A methionine on the exposed face of a beta sheet marks the middle of this site on the ribonuclease P protein component, with hydrophobic side chains beside it and arginines around the rim. The 68-residue minibinder meets it with two helices, a strand and connecting loops. All structures and outcomes here are computed predictions, plausible but untested by experiment.

Target: MQSRFRLSEDKRFAEIHREGLSVANRLLVVRVLKNDLSHNRYAFMVSKRLGNAVTRNRIRRRLREVVRNTRLRNGWDAVFIVRKGAESADFGALRQSARNVLSRANILDKDSEKETL

Starting binder, the initial lead: QNEETFKNLREEFEAILEDLKDAMKDLDVELHDGDLGKASRAAVLRFLEGIYEETAEKLRKVEEEEEQ

Here is the predicted structure of the unmutated complex.
């Protein structure tokens, strides 16, 4: 059971590598590929060289918060590779970086720009 | 000026390659997603190697265009 599902997940990473689109800026690389689902899926790769477990978990938590609170087009898989420097960025800088690469990858939903009334 | 643009692009790709090399060299890269499931360590490593090779190809093309 588990090896069968893991083989399917490994195949998806291979598909994203082979067919995906990469966009980069100073803090992030993202690689995206359309899926056949009604929702998005994310992976966040943070190297141990960026800091201890507390620092790495903070970066993942912040990125997860950004994708959760950003209006995105549905049906995309996105793999984030966190670059050196992200460990020193404040939340606003990381959010702006993530929104920049997602916009350039055409998965940011322009019509869903959020306004607090 | 094209020369400054090529320099900036070359330096950016070189920095990305260094970051990818560090990620692959440090085998403790955590895949933390929940949503994408858990790929094997070998598949994640192969994914990173592929992105590295793609980025290295982009760097070669920038260097070729810079030299004409």

## Step 1

The edits are leucine 20 to tyrosine, lysine 25 to tyrosine, glycine 37 to histidine and phenylalanine 47 to isoleucine. The binder's Phe47 nestles among target Phe13, Ile16, His17, Arg31, Met45 and Val79. Its Leu20 meets target Ile81, while Lys25 and Gly37 make little contact.

Predicted effect on affinity: strongly detrimental. No reliable binding arrangement emerges. Isoleucine probably cannot fill the aromatic ring's pocket, though the other edits may contribute.

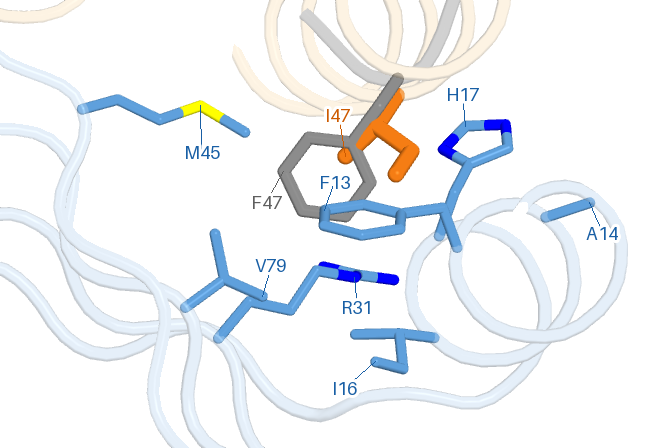
Phenylalanine 47 (gray) to isoleucine (orange), overlaid on the earlier pose, with target residues including Phe13 and Met45 in blue. The close-ups each come from a single predicted structure, whose polar contacts are dashed; only those that persist from model to model count as bonds in the text.

## Step 2

The second helix takes alanine 43 to glycine, phenylalanine 47 to methionine and glutamate 54 to asparagine. The old residues touch the target's Asp10, hydrophobic pocket and Arg31, respectively.

Introduced into this binder, these edits are predicted to impair binding severely. The binder has no convincing placement, perhaps because it loses a ring and a salt bridge while glycine loosens the helix.

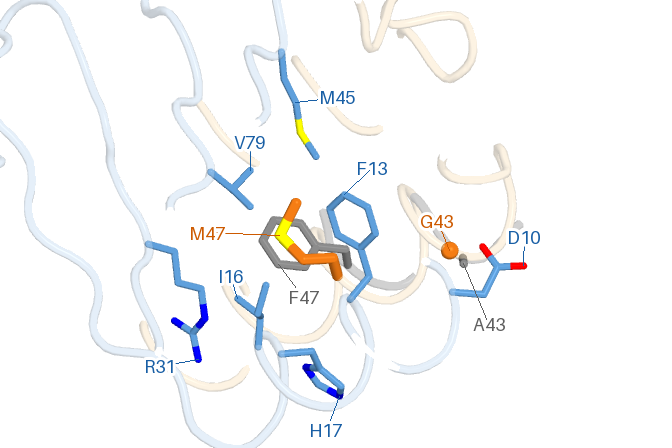
Phenylalanine 47 to methionine and alanine 43 to glycine, near target Asp10, Phe13 and Met45.

## Step 3

The edit is aspartate 26 to glycine, in the loop before the binder's strand. The aspartate only grazes target Ser47, Lys48 and Arg49.

This variant's predicted affinity rises above the current lead's, and the edit is kept. Gly26 forms a backbone-to-backbone hydrogen bond with target Lys48. Glycine's conformational freedom probably lets the loop turn into position.

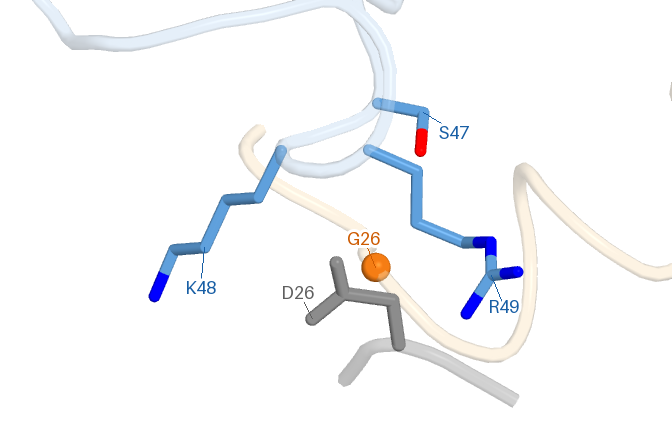
Aspartate 26 to glycine, beside target Ser47, Lys48 and Arg49.

## Step 4

The first helix takes aspartate 19 to leucine. The aspartate rests against target Arg83 in a salt bridge.

In the model, this variant engages the target far less strongly than the current lead does. Leucine reaches target Ile81 instead, but that hydrophobic contact apparently cannot repay the lost charge pairing.

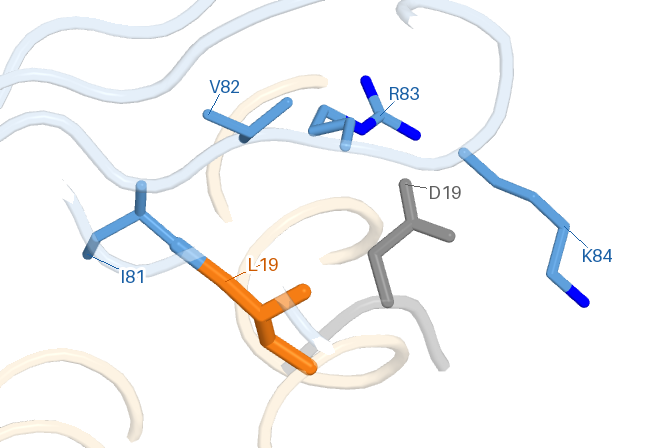
Aspartate 19 to leucine, near target Ile81 and Arg83.

## Step 5

This step combines glutamate 30 to aspartate, phenylalanine 47 to serine and glutamate 54 to glutamine. The glutamates pair with target Arg60 and Arg31, respectively, and the phenylalanine fills the pocket.

The substitutions are expected to reduce affinity sharply. The modelled complex becomes uncertain. Small, polar serine in a hydrophobic pocket is the likeliest culprit, although both salt bridges are also put at risk.

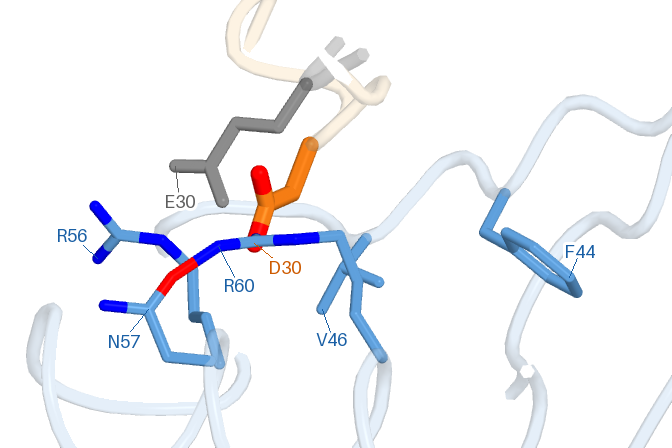
Glutamate 30 to aspartate, overlaid on the earlier pose, near target Phe44, Arg56 and Arg60.

## Step 6

The edits are leucine 27 to valine, aspartate 35 to proline and isoleucine 51 to methionine. The leucine has no consistent partner, the aspartate hydrogen-bonds to the backbone of target Tyr42, and the isoleucine leans on target Arg31.

Predicted effect on affinity: beneficial, so all three carry forward. Val27 lies against target Met45, Val46 and Ser47, Pro35 meets target Arg41, and Met51 adds target Ile81. Valine's preference for strands and methionine's reach may both help.

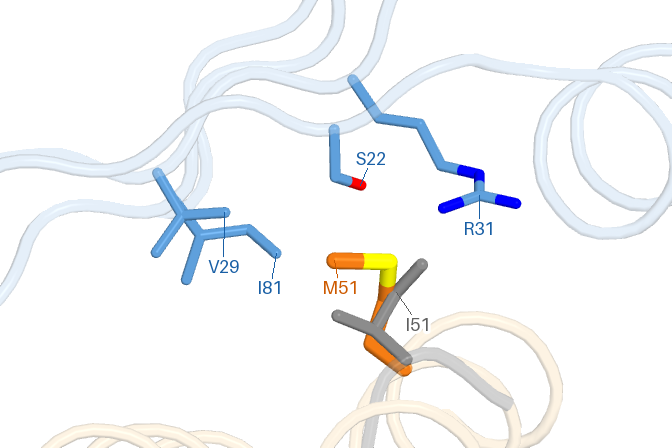
Isoleucine 51 to methionine, near target Arg31 and Ile81.

## Step 7

The edit is leucine 36 to serine. This loop leucine touches target Arg12, Phe13, Arg41, Tyr42 and Asp77, and its backbone hydrogen-bonds to target Glu9.

Placed in this binder, serine is predicted to improve binding, and it stays. It touches only target Glu9, so its contacts don't explain the gain. A polar residue may suit these largely charged surroundings, and binder Leu31 now reaches target Phe13.

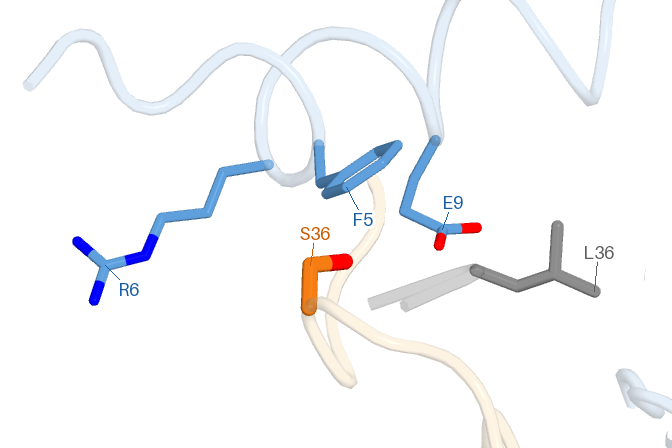
Leucine 36 to serine, with the old binder overlaid on the new pose, near target Phe5, Arg6 and Glu9.

## Step 8

Here the edits are isoleucine 16 to valine, glutamate 30 to arginine and methionine 51 to phenylalanine. On the target, the isoleucine touches Arg83, the glutamate pairs with Arg60, Arg64 and the Phe44 backbone, and the methionine spans Arg31 and Ile81.

The variant's computed affinity sinks far below the current lead's. No dependable docking remains. An arginine facing two target arginines suggests repulsion, though that edit is not tested alone.

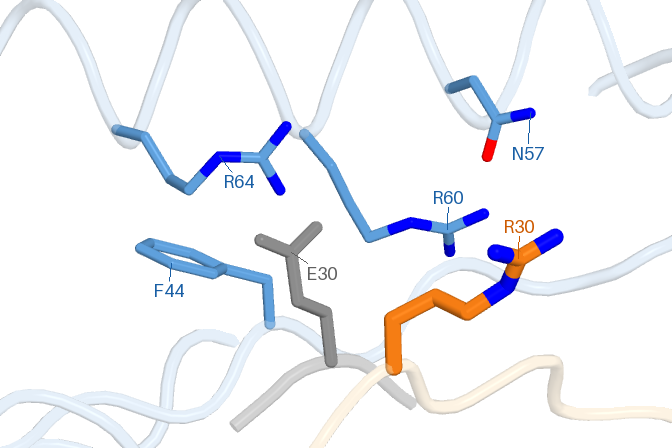
Glutamate 30 to arginine, near target Phe44, Arg60 and Arg64.

## Step 9

The edit is alanine 15 to isoleucine, where the first helix just brushes target Arg83.

This variant is predicted to engage the target less strongly than the current lead does. Isoleucine also only brushes that arginine, and the contacts offer no clear reason for the drop.

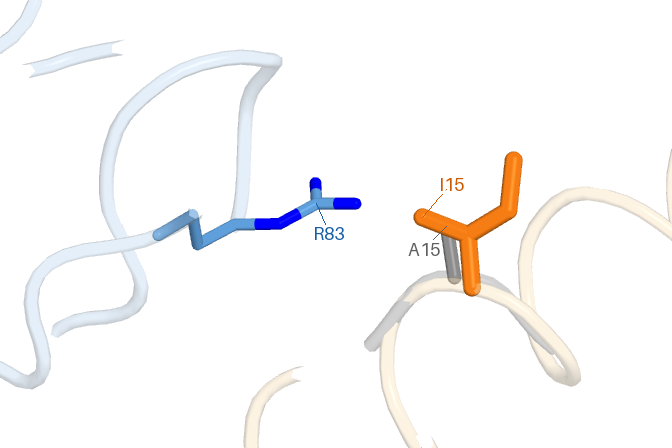
Alanine 15 to isoleucine, beside target Arg83.

## Step 10

The edits are lysine 25 to phenylalanine, leucine 48 to methionine and glutamate 54 to arginine. The lysine sits near target Arg49, the leucine covers target Met45 and Ile81, and the glutamate pairs with target Arg31.

The substitutions greatly reduce predicted affinity. Met48 keeps the same partners, and Phe25 finds none. Arg54 hydrogen-bonds to the backbone of target His17 but crowds target Arg31. That repulsion may be why the binder shifts and loses its Gly26 backbone bond.

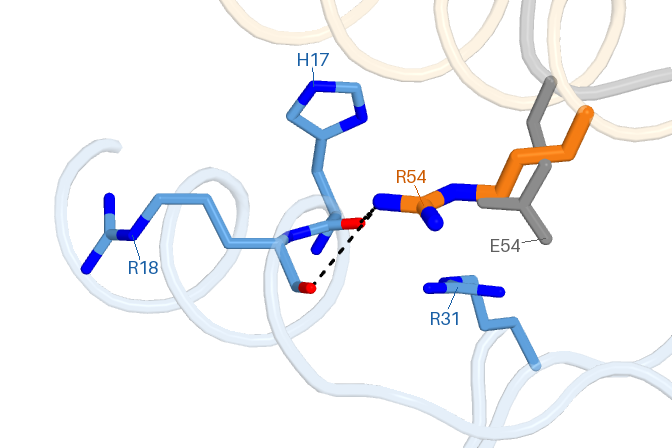
Glutamate 54 to arginine, near target His17, Arg18 and Arg31.

## Step 11

This step makes alanine 15 to serine, lysine 25 to arginine, glycine 34 to aspartate and alanine 39 to proline. Ala15 skims target Arg83, Lys25 neighbors target Arg49, Gly34 has no regular partner, and Ala39 touches target Phe13.

Predicted effect on affinity: beneficial, and all four are kept. Ser15 hydrogen-bonds to target Arg83, Arg25 lies against target Arg49 despite their like charges, and Asp34 grazes target Ser8. Pro39 contacts target Ser8 and Phe13 and may stiffen its loop. No single edit can take the credit.

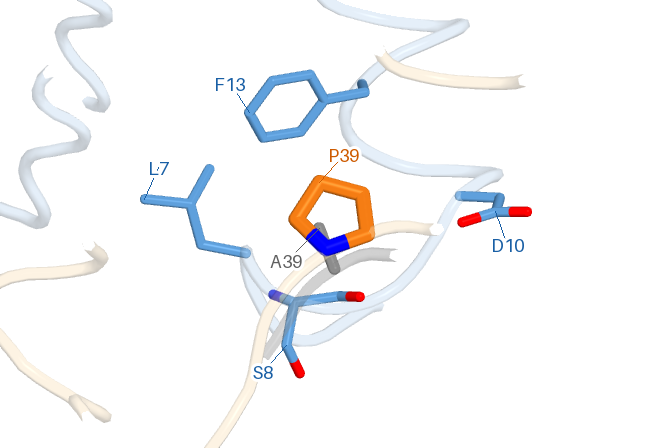
Alanine 39 to proline, near target Ser8 and Phe13.

## Step 12

The edits are alanine 23 to aspartate, proline 39 to tyrosine and glycine 50 to alanine. The proline rests on target Ser8 and Phe13, while the alanine and glycine scarcely reach target Ser47 and His17, respectively.

Introduced together, they are expected to impair binding badly. Asp23 pairs with target Arg49, Tyr39 forms a backbone bond with target Ser8, and Ala50 meets target His17. However, binder Asp22 loses its bonds to target Ser47 and Arg49, so the new contacts may displace better ones.

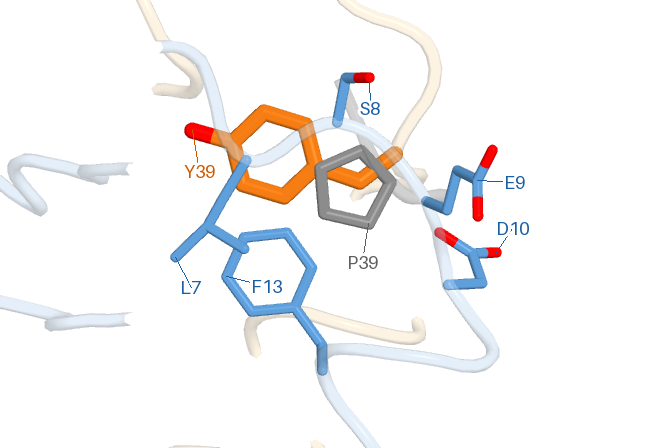
Proline 39 to tyrosine, near target Ser8, Asp10 and Phe13.

## Step 13

The strand takes valine 27 to glutamate. The valine lies along target Met45, Val46 and Ser47.

The variant's predicted affinity falls far below the current lead's. Glutamate manages only a glancing contact with target Ser47. A flexible, charged side chain probably cannot replace compact hydrophobic packing here.

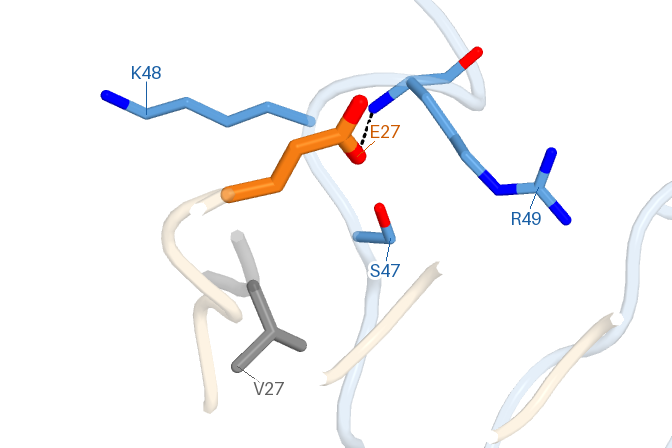
Valine 27 to glutamate, with the old binder overlaid on the new pose, near target Ser47, Lys48 and Arg49.

## Step 14

The edits are glutamate 12 to lysine, arginine 25 to proline, glycine 26 to asparagine and leucine 31 to arginine. In order, the old residues contact the target at Arg83 (faintly), Arg49, the Lys48 backbone, and Leu7 with Ser8.

As modelled, this variant engages the target much less strongly than the current lead does. Asn26 retains the backbone bond, but Pro25 and Arg31 lack stable contacts, and Lys12 approaches the like-charged target Arg104. Binder Val27 also loses packing, possibly because proline distorts the nearby helix end.

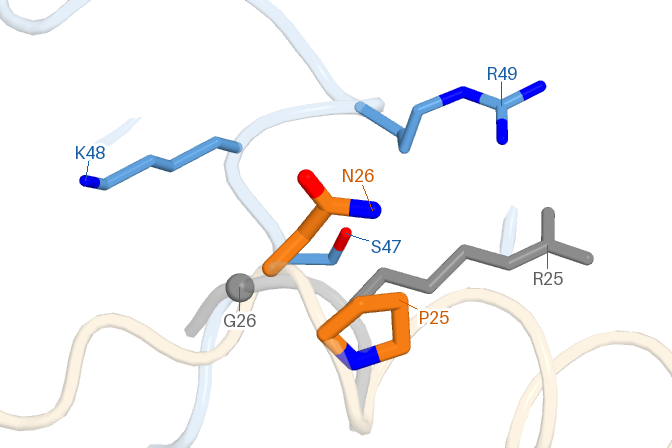
Glycine 26 to asparagine and arginine 25 to proline, beside target Lys48 and Arg49.

## Step 15

This step combines serine 15 to asparagine, aspartate 33 to asparagine and arginine 46 to glutamate. The serine bonds to target Arg83, the aspartate contacts target Arg41 and the Tyr42 backbone, and the arginine grazes target His17.

The substitutions are predicted to be roughly neutral for affinity, and the current lead stands. Asn15 loses the hydrogen bond, Asn33 bonds to the backbone of target Asn40, and Glu46 has no partner. New bonds from binder Asp19 and Asp34 to the target's backbone may offset the losses.

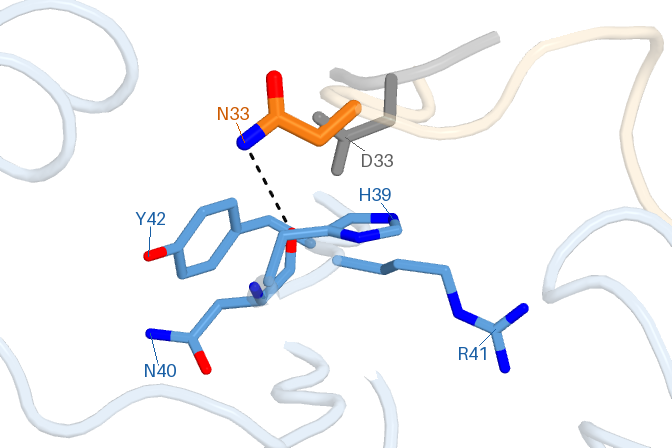
Aspartate 33 to asparagine, near target Asn40, Arg41 and Tyr42.

## Step 16

The edits are glycine 26 to glutamate, valine 27 to tyrosine, valine 29 to tryptophan and aspartate 33 to tryptophan. The old residues follow the target from Lys48 to Arg41, with both valines touching its Met45.

Predicted effect on affinity: strongly detrimental. No well-defined complex results, probably because such bulky side chains obstruct close strand pairing.

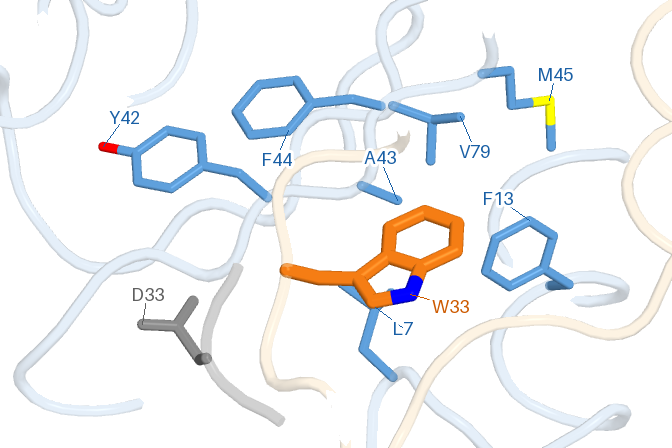
Aspartate 33 to tryptophan, overlaid on the earlier pose, near target Phe13, Tyr42 and Met45.

## The resulting design

The best design comes from step 11 and also carries the edits of steps 3, 6 and 7. It is predicted to bind far better than the starting binder.

Final sequence: QNEETFKNLREEFESILEDLKDAMRGVDVELHDDPSGKPSRAAVLRFLEGMYEETAEKLRKVEEEEEQ

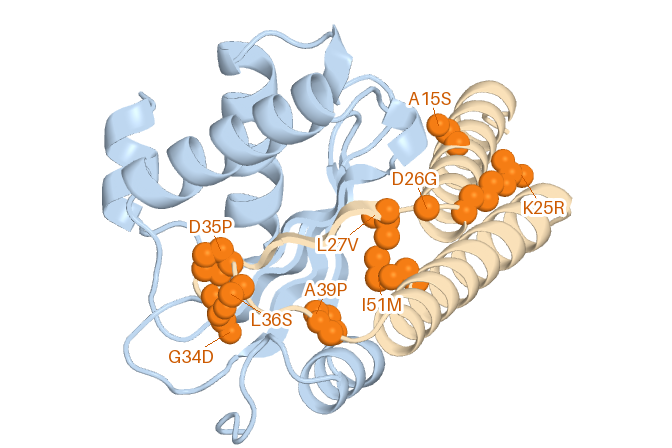
The final complex, with the target pale blue, the binder pale orange and side chains changed from the start as orange spheres.

## What this target wants

The predictions favor a binder strand whose backbone pairs with target Tyr42, Phe44 and Val46, entered through Gly26, with compact valines at 27 and 29 against target Met45. On the binder's second helix, Phe47 fills the hydrophobic pocket, supported by Leu48 and Met51. Every variant lacking that ring fares much worse, though each carries other edits too.

Around this core, they favor acidic binder residues facing target arginines: Asp19 at Arg83, Asp22 at Arg49, Asp28 and Glu30 at the Arg56, Arg60 and Arg64 cluster, and Glu54 at Arg31. At binder position 36, serine is preferred to leucine.

The clearest things to avoid in the binder are leucine at 19, glutamate at 27 and, less severely, isoleucine at 15. The combined edits also argue against positive charge at 30 or 54 and large aromatics along the strand.